Fitting a helical minibinder to a Leviviricetes coat protein

An isoleucine sits in one loop of the Leviviricetes coat protein, a greasy side chain at a site made mostly of charged and polar ones. This protein is our target, and the binder is a helical miniprotein of 91 residues.

Target sequence: MAYTLTDPISITIDGVAHSLKRVNQDAYGSEYLDRSTSALYEVRMKIRHTKEASKIGQIRMDRHNVELTKTVYGSGINPDVVTQAYIVIRNGYNAPTADTQKLSSGLVAALTADNLTGVINWQN

Starting binder: SRYERYERNNQVMVQLEDMQHEMLDAYDRFEERNEDSSSERVKRRLEEMFELAKEMERLIDDFMHHPVDPDEVMEKAEDIRDRFYEVLNAQ

Computed backbone of the complex, before any changes:
């Protein structure tokens, strides 16, 4: 399997492209950061992988977190304001990659701007 | 500084995942060694270790998304790990 994540990775938020550079990578994940688009905030993406405990008779599951965080810097008495969105993908250790990817893609496609606005306003 | 805080959080995150992997490996080996056992004591130990492994998993997931108080989180993780090995090593 070819490595497809890029360094930097471009993420567009509200029509503004942010170039997130990889600033950390270890056996379990990586971190990407943009501080160059604005002096007032940073955008960070974390990708981390974990294994879940399993009992006899259960399929061992892998767990993949992909998280985007925007931190608007505070000043004086004002604290930082943090906004965060992430997805967690859980798959059996032997599940075909294509099956997991297709499910994940379906979820991403369903989260249109209107649907995200609805969810943020407590629709269910 | 923000840099120093991020560095400490990252160090803790790697340590937590190392602990978790070690605990899961130990759990799997204990389970395999005892796969034919009908002992209620063995079953109880497996359940206790499983629940502690789930506690660690939850702690890691929470810290990944909300990385605050890394030293406190490390203390909690060390307690979970220590209790896990007390069960594993019980006679």
């Amino acid at each position: 399997m070819a490595y497809t994540l890029t360094d930097p990775i471009s993420i567009t938020i509200d029509g503004v492209a942010h170039s997130l550079k990889r600033v950390n990578q270890d056996a379990y994940g990586s971190e990407y950061l943009d501080r160059s688009t604005s002096a007032l905030y940073e955008v960070r993406m974390k990708i981390r992988h974990t294994k879940e405990a399993s009992k006899i008779g259960q399929i061992r599951m892998d767990r993949h977190n992909v998280e985007l965080t925007k931190t608007v810097y505070g000043s004086g008495i004002n604290p930082d304001v943090v906004t965060q969105a992430y997805i967690v993908i859980r798959n059996g250790y032997n599940a075909p990659t294509a099956d997991t990817q297709k499910l994940s893609s379906g979820l991403v496609a369903a989260l249109t701007a209107d649907n995200l606005t609805g969810v943020i306003n407590w629709q269910n | 500084s923000r840099y120093e805080r991020y560095e400490r959080n990252n160090q803790v995150m790697v340590q937590l995942e190392d602990m978790q992997h070690e605990m899961l490996d130990a759990y799997d080996r204990f389970e395999e060694r005892n796969e034919d056992s009908s002992s209620e004591r063995v079953k109880r130990r497996l359940e206790e270790m499983f629940e502690l492994a789930k506690e660690m998993e939850r702690l890691i997931d929470d810290f990944m998304h909300h990385p605050v108080d890394p030293d406190e989180v490390m203390e909690k993780a060390e307690d979970i790990r220590d209790r896990f090995y007390e069960v594993l090593n019980a006679q």

All structures and binding changes here come from computer prediction, with nothing measured. Each design edits the template, meaning the best binder so far, and is compared with it. The starting binder has no reliable modelled position on the target.

Is F50Q predicted to strengthen binding? Binder Phe50, in helix 2, has no contacts we can trust yet. Prediction: no, binding weakens. The glutamine version also fails to settle on the target, so contacts cannot explain the loss. The template stays.

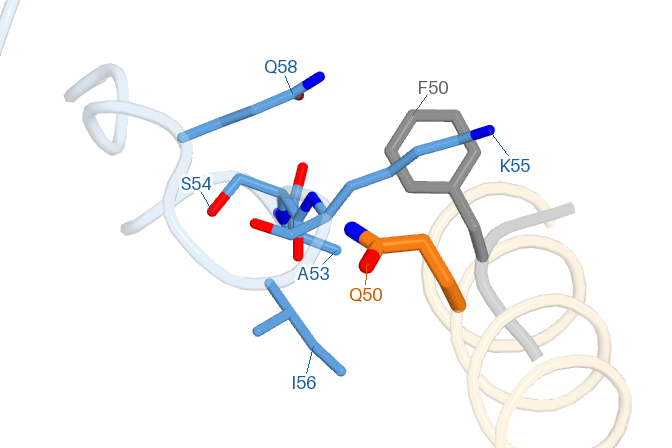
F50Q near target residues Ala53 to Ile56, with the old side chain gray, the new one orange and the target's residues blue. Throughout, dashed lines are the polar contacts of just the one model drawn; some don't hold up in repeat predictions, and the text doesn't count them.

Is any binding benefit expected from N10S? Binder Asn10, in helix 1, likewise has no known partner. Prediction: none, it's a liability. The binder's position remains uncertain, leaving no structural explanation, and Asn10 stays.

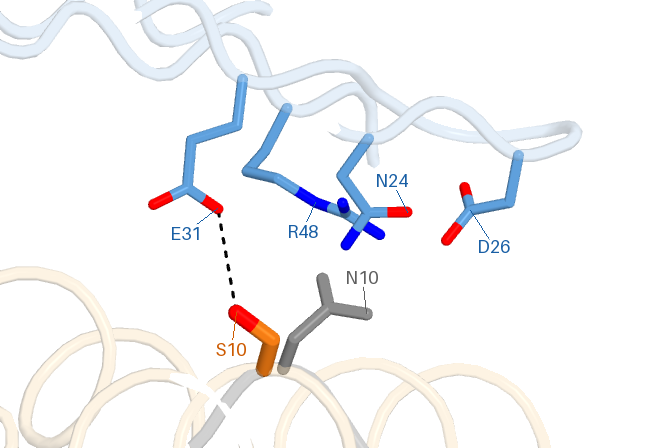
N10S with target Asn24, Asp26, Glu31 and Arg48.

How does Y27E alter the way the binder recognises the target? Binder Tyr27 is a helix 1 aromatic with no dependable contacts. Prediction: recognition improves greatly. The binder now docks, with Glu27 grazing target Ser54 and Arg60. A negative charge may suit that arginine, though so light a touch hardly explains so large a gain. This becomes the template.

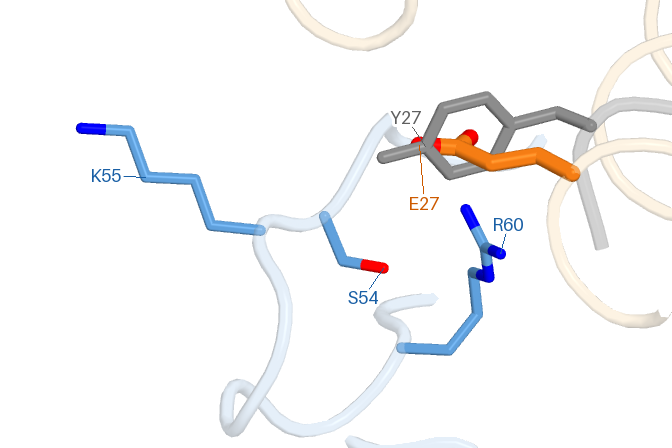
Y27E with target Ser54, Lys55 and Arg60.

Should we expect tighter binding from E57P? Binder Glu57, in helix 2, rests against the like-charged target Glu52 and hydrogen bonds to the backbone of target Ala53. Prediction: no, binding is far weaker. The docked arrangement dissolves. Proline removes a charge clash, but it cannot make that hydrogen bond and probably distorts the helix. Glu57 stays.

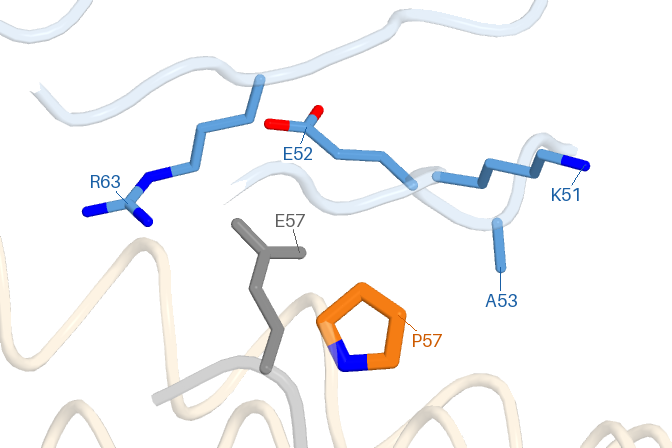
E57P with target Lys51, Glu52, Ala53 and Arg63.

Does the model see any benefit in E17K+H21I+H65S? In helix 1, binder Glu17 forms a salt bridge with target Arg48 and lies against target Tyr28 and Thr50, while binder His21 meets target Tyr28 and Lys51. In helix 2, binder His65 hydrogen bonds to target Asn65, Glu67 and Gln84 and leans on target Tyr86. Prediction: none, the set is a major liability. The binder can no longer be placed with confidence. Charge reversal beside an arginine and the loss of two polar rings are all plausible causes. None of the edits is kept.

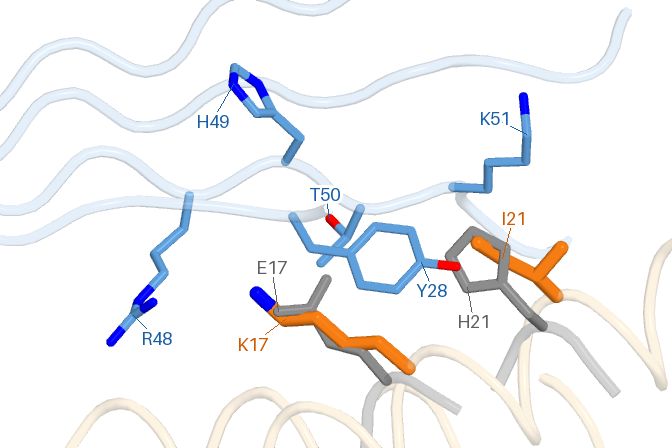
E17K+H21I with target Tyr28, Arg48, Thr50 and Lys51.

What does E31H do to recognition? Binder Glu31, in helix 1, only brushes target Ile56, the loop isoleucine. Prediction: recognition improves. His31 settles against that residue, and a ring is probably a better neighbour than a carboxylate for a hydrocarbon side chain. The edit joins the template.

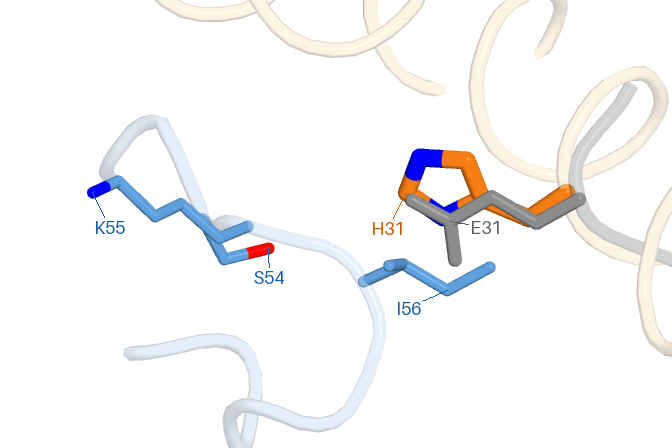
E31H with target Ser54, Lys55 and Ile56.

Is Y3K computed to bind more strongly than the template? Binder Tyr3, near the start of helix 1, hydrogen bonds to target Arg35. Prediction: yes, stronger binding results. Lys3 finds no lasting partner on the target, so the contacts leave this gain unexplained. The edit is carried forward.

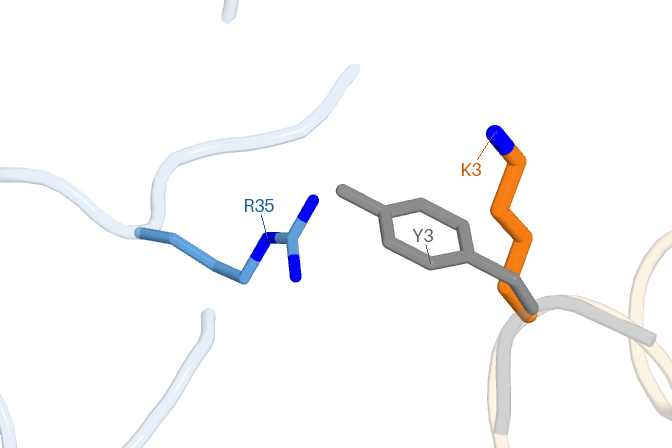
Y3K with target Arg35.

Is there a predicted payoff from Y6H+N10A+Q20N? All three lie in helix 1. Binder Tyr6 hydrogen bonds to target Glu42 and lies against target Arg44, binder Asn10 skims target Asn24 and Glu31, and binder Gln20 rests on target Lys51 and bonds to its backbone. Prediction: yes, a benefit. His6 hydrogen bonds to Arg44, Ala10 keeps the light touch, and Asn20 keeps the backbone bond. Elsewhere, hydrogen bonds appear from binder Glu17 to target Thr50 and binder Asp61 to target Asn65, while salt bridges to target Arg48 and Arg60 go. The binder may have reseated, and no single edit can claim the gain. All three enter the template.

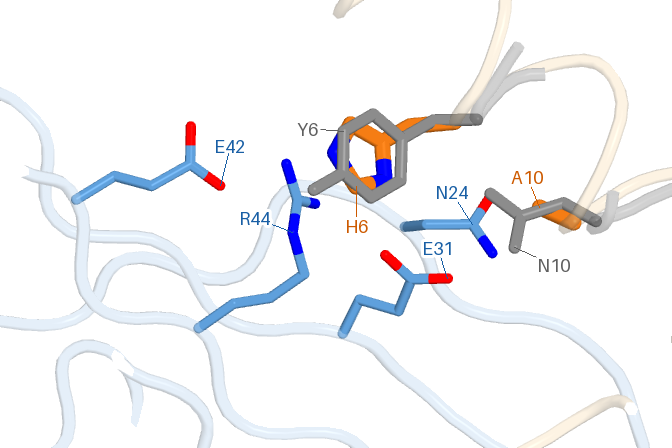
Y6H+N10A with target Asn24, Glu31, Glu42 and Arg44.

How does recognition respond to A53D+K54I? In helix 2, binder Ala53 just reaches the target's own Ala53, and binder Lys54 lies against that same target residue. Prediction: recognition worsens. Asp53 presses on the target alanine, while Ile54 loses steady contact. A charge against a methyl group could be costly, as could losing lysine's reach. The template is unchanged.

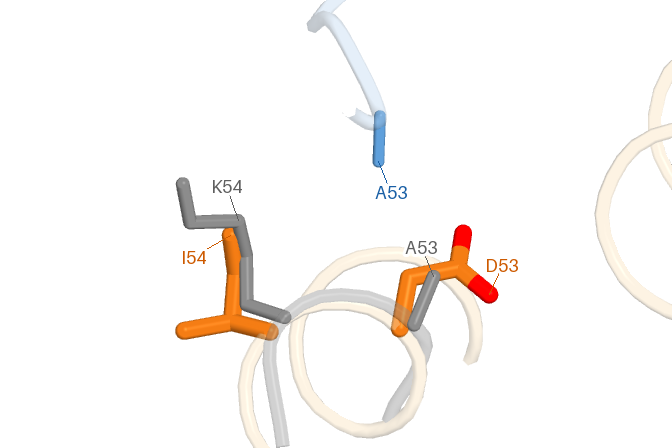
A53D+K54I with target Ala53.

Does E27R+L46F+K54Y bring about stronger modelled binding? Binder Glu27 sits lightly by target Ser54 and Arg60, binder Leu46 in helix 2 covers target Ile56, and binder Lys54 meets target Ala53. Prediction: no, binding weakens sharply. Arg27 bonds to the Ser54 backbone and Phe46 still covers Ile56, but Tyr54 hardly reaches its partner, and binder Leu24 leaves target Arg60. A positive charge near that arginine is one suspect among three edits. All are dropped.

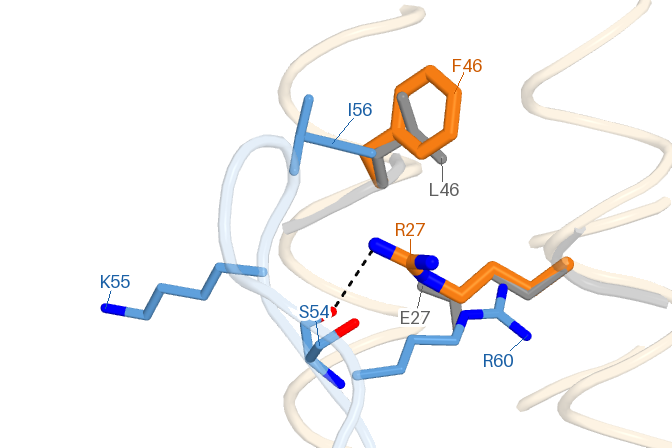
E27R+L46F with target Ser54, Lys55, Ile56 and Arg60.

Is any advantage predicted for M64Y? Binder Met64, in helix 2, lies across target Lys46, Arg48 and Asn65, and its backbone hydrogen bonds to Lys46. Prediction: none, it's a serious liability. Tyr64 keeps those contacts, adds hydrogen bonds to the target's backbone and reaches target Glu67. More contact need not mean a better fit: the rigid ring may be too bulky where flexible methionine adapts. Met64 stays.

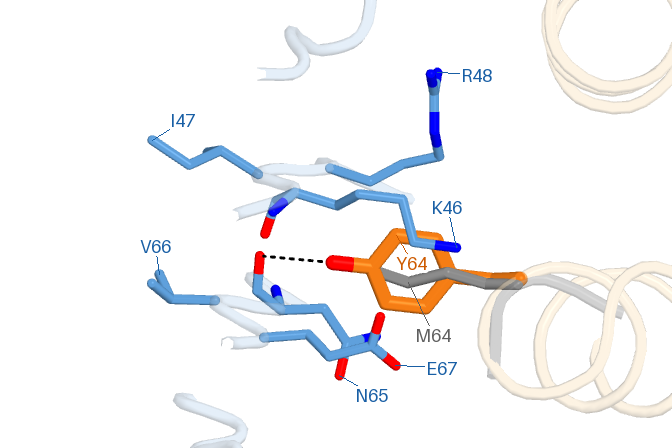
M64Y with target Lys46, Arg48, Asn65 and Glu67.

How does M13Q+K54F+D61E change recognition? Binder Met13, in helix 1, rests on target Arg48, and binder Lys54 on target Ala53. Binder Asp61, in helix 2, forms a salt bridge with target Arg63 and a hydrogen bond with target Asn65. Prediction: recognition worsens. Gln13 and Glu61 keep the old partners, but Phe54 makes only faint contact, and binder Leu24 slips off target Ala53. Weaker packing on that alanine may contribute, although the edits cannot be separated here. The template stands.

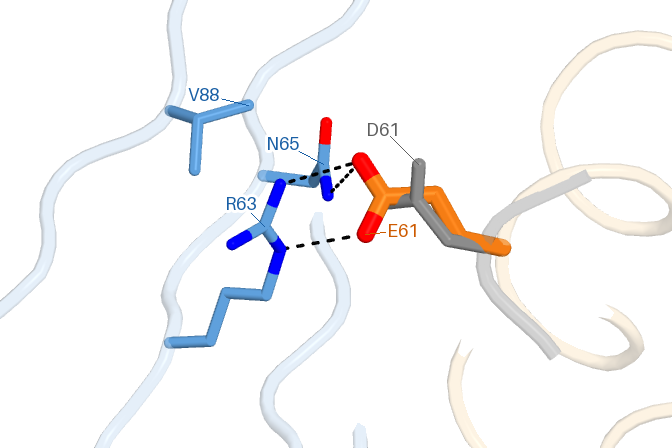
D61E with target Arg63, Asn65 and Val88.

Is the reversion H6Y expected to strengthen binding? Binder His6 lies against target Arg44 and hydrogen bonds to it. Prediction: no, binding weakens. Tyr6 touches both target Glu42 and Arg44, but its hydrogen bond goes to the glutamate. This isolates histidine as the preferred residue in this template, perhaps because the smaller ring is better placed to bond with Arg44. His6 stays.

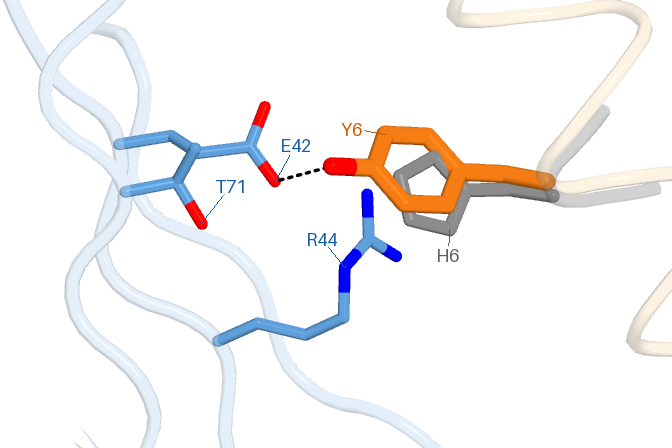
H6Y with target Glu42, Arg44 and Thr71.

Does R2E+H65F offer any computed benefit? Binder Arg2, at the start of helix 1, forms a salt bridge with target Asp80 and rests on target Tyr73. Binder His65 bonds to target Asn65, Glu67 and Gln84 and touches target Tyr86. Prediction: none, the pair is very costly. Glu2 loses steady contact, Phe65 retains only Tyr86, and binder His6 and Met13 lose their target arginines. New contacts elsewhere do not compensate. Reversing the charge beside Asp80 or removing histidine's bonding nitrogens could each be responsible. Both edits are discarded.

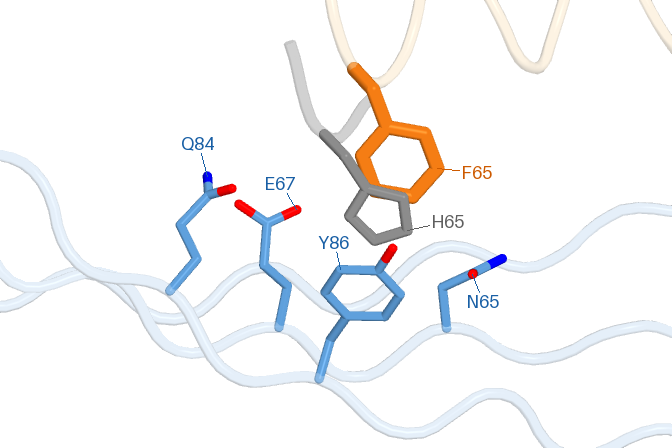
H65F with target Asn65, Glu67, Gln84 and Tyr86.

How does D61E alone affect recognition? Binder Asp61 pairs with target Arg63 and hydrogen bonds to target Asn65. Prediction: recognition is essentially unchanged. Glu61 makes both interactions, so either acid seems to fit. That points to M13Q, K54F or the combination as the source of the earlier loss. The template keeps Asp61.

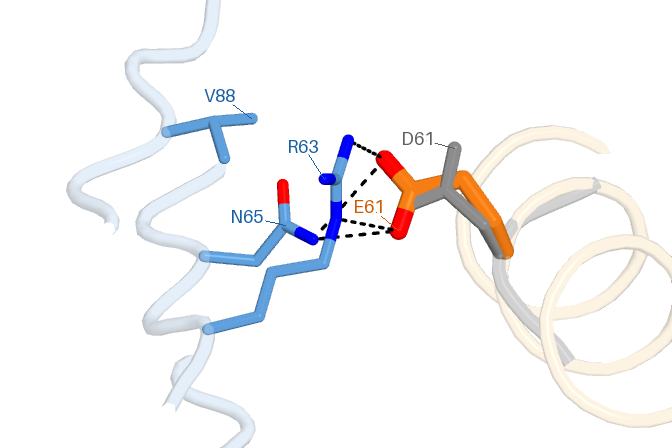
D61E alone with target Arg63, Asn65 and Val88.

Is V14S+E17S predicted to tighten binding? In helix 1, binder Val14 touches target Asp26, while binder Glu17 lies against target Tyr28 and Thr50 and hydrogen bonds to the threonine. Prediction: yes, stronger binding results. Ser14 stays on Asp26, and Ser17 keeps Tyr28 while bonding to target Arg48. Binder Asn20 and His21 now reach target Thr50, and His21 bonds to the backbone of target His49, though binder Asp18 leaves Tyr28. Smaller side chains may let the helix nestle closer. Both edits are kept, and they share the credit.

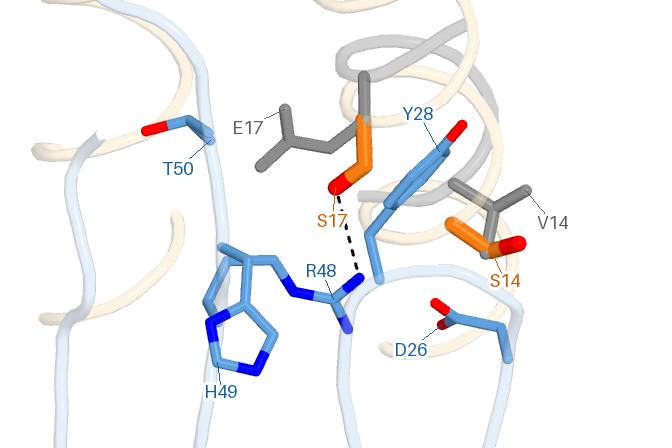
V14S+E17S with target Asp26, Tyr28, Arg48 and Thr50.

That design is the overall best, carrying Y3K+Y6H+N10A+V14S+E17S+Q20N+Y27E+E31H. It is predicted to bind far better than the starting binder, with a confidently modelled interface.

Final binder: SRKERHERNAQVMSQLSDMNHEMLDAEDRFHERNEDSSSERVKRRLEEMFELAKEMERLIDDFMHHPVDPDEVMEKAEDIRDRFYEVLNAQ

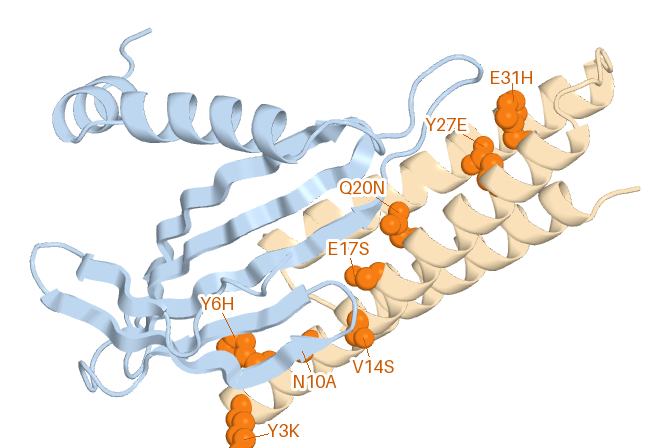
The final complex, with the target pale blue, the binder pale orange and side chains that differ from the start as orange spheres.

So what does this target want? Along helix 1, the predictions favor binder Arg2 beside target Asp80, histidine at position 6 against target Arg44, and the small serine pair at 14 and 17 facing target Asp26, Tyr28 and Arg48. Binder Asn20 and His21 grip the backbone around target Thr50. An acid at binder position 27 gives the largest single gain, and in the final model both it and binder Asp28 pair with target Arg60.

Along helix 2, the favored design covers the target loop from Ala53 to Ile56 with binder Leu46, Phe50 and Lys54, and binder Glu57 bonds to its backbone. Position 61 takes either acid opposite target Arg63. Flexible binder Met64 lies across target Lys46 and Arg48, and binder His65 supplies a ring that can hydrogen bond to target Asn65 and Glu67.

The predictions argue against proline at binder position 57 and tyrosine at 6, 27 or 64. With less certainty, since these edits come only in groups, they also disfavor charge reversals at 2, 17 and 27, and replacing binder Lys54 or His65.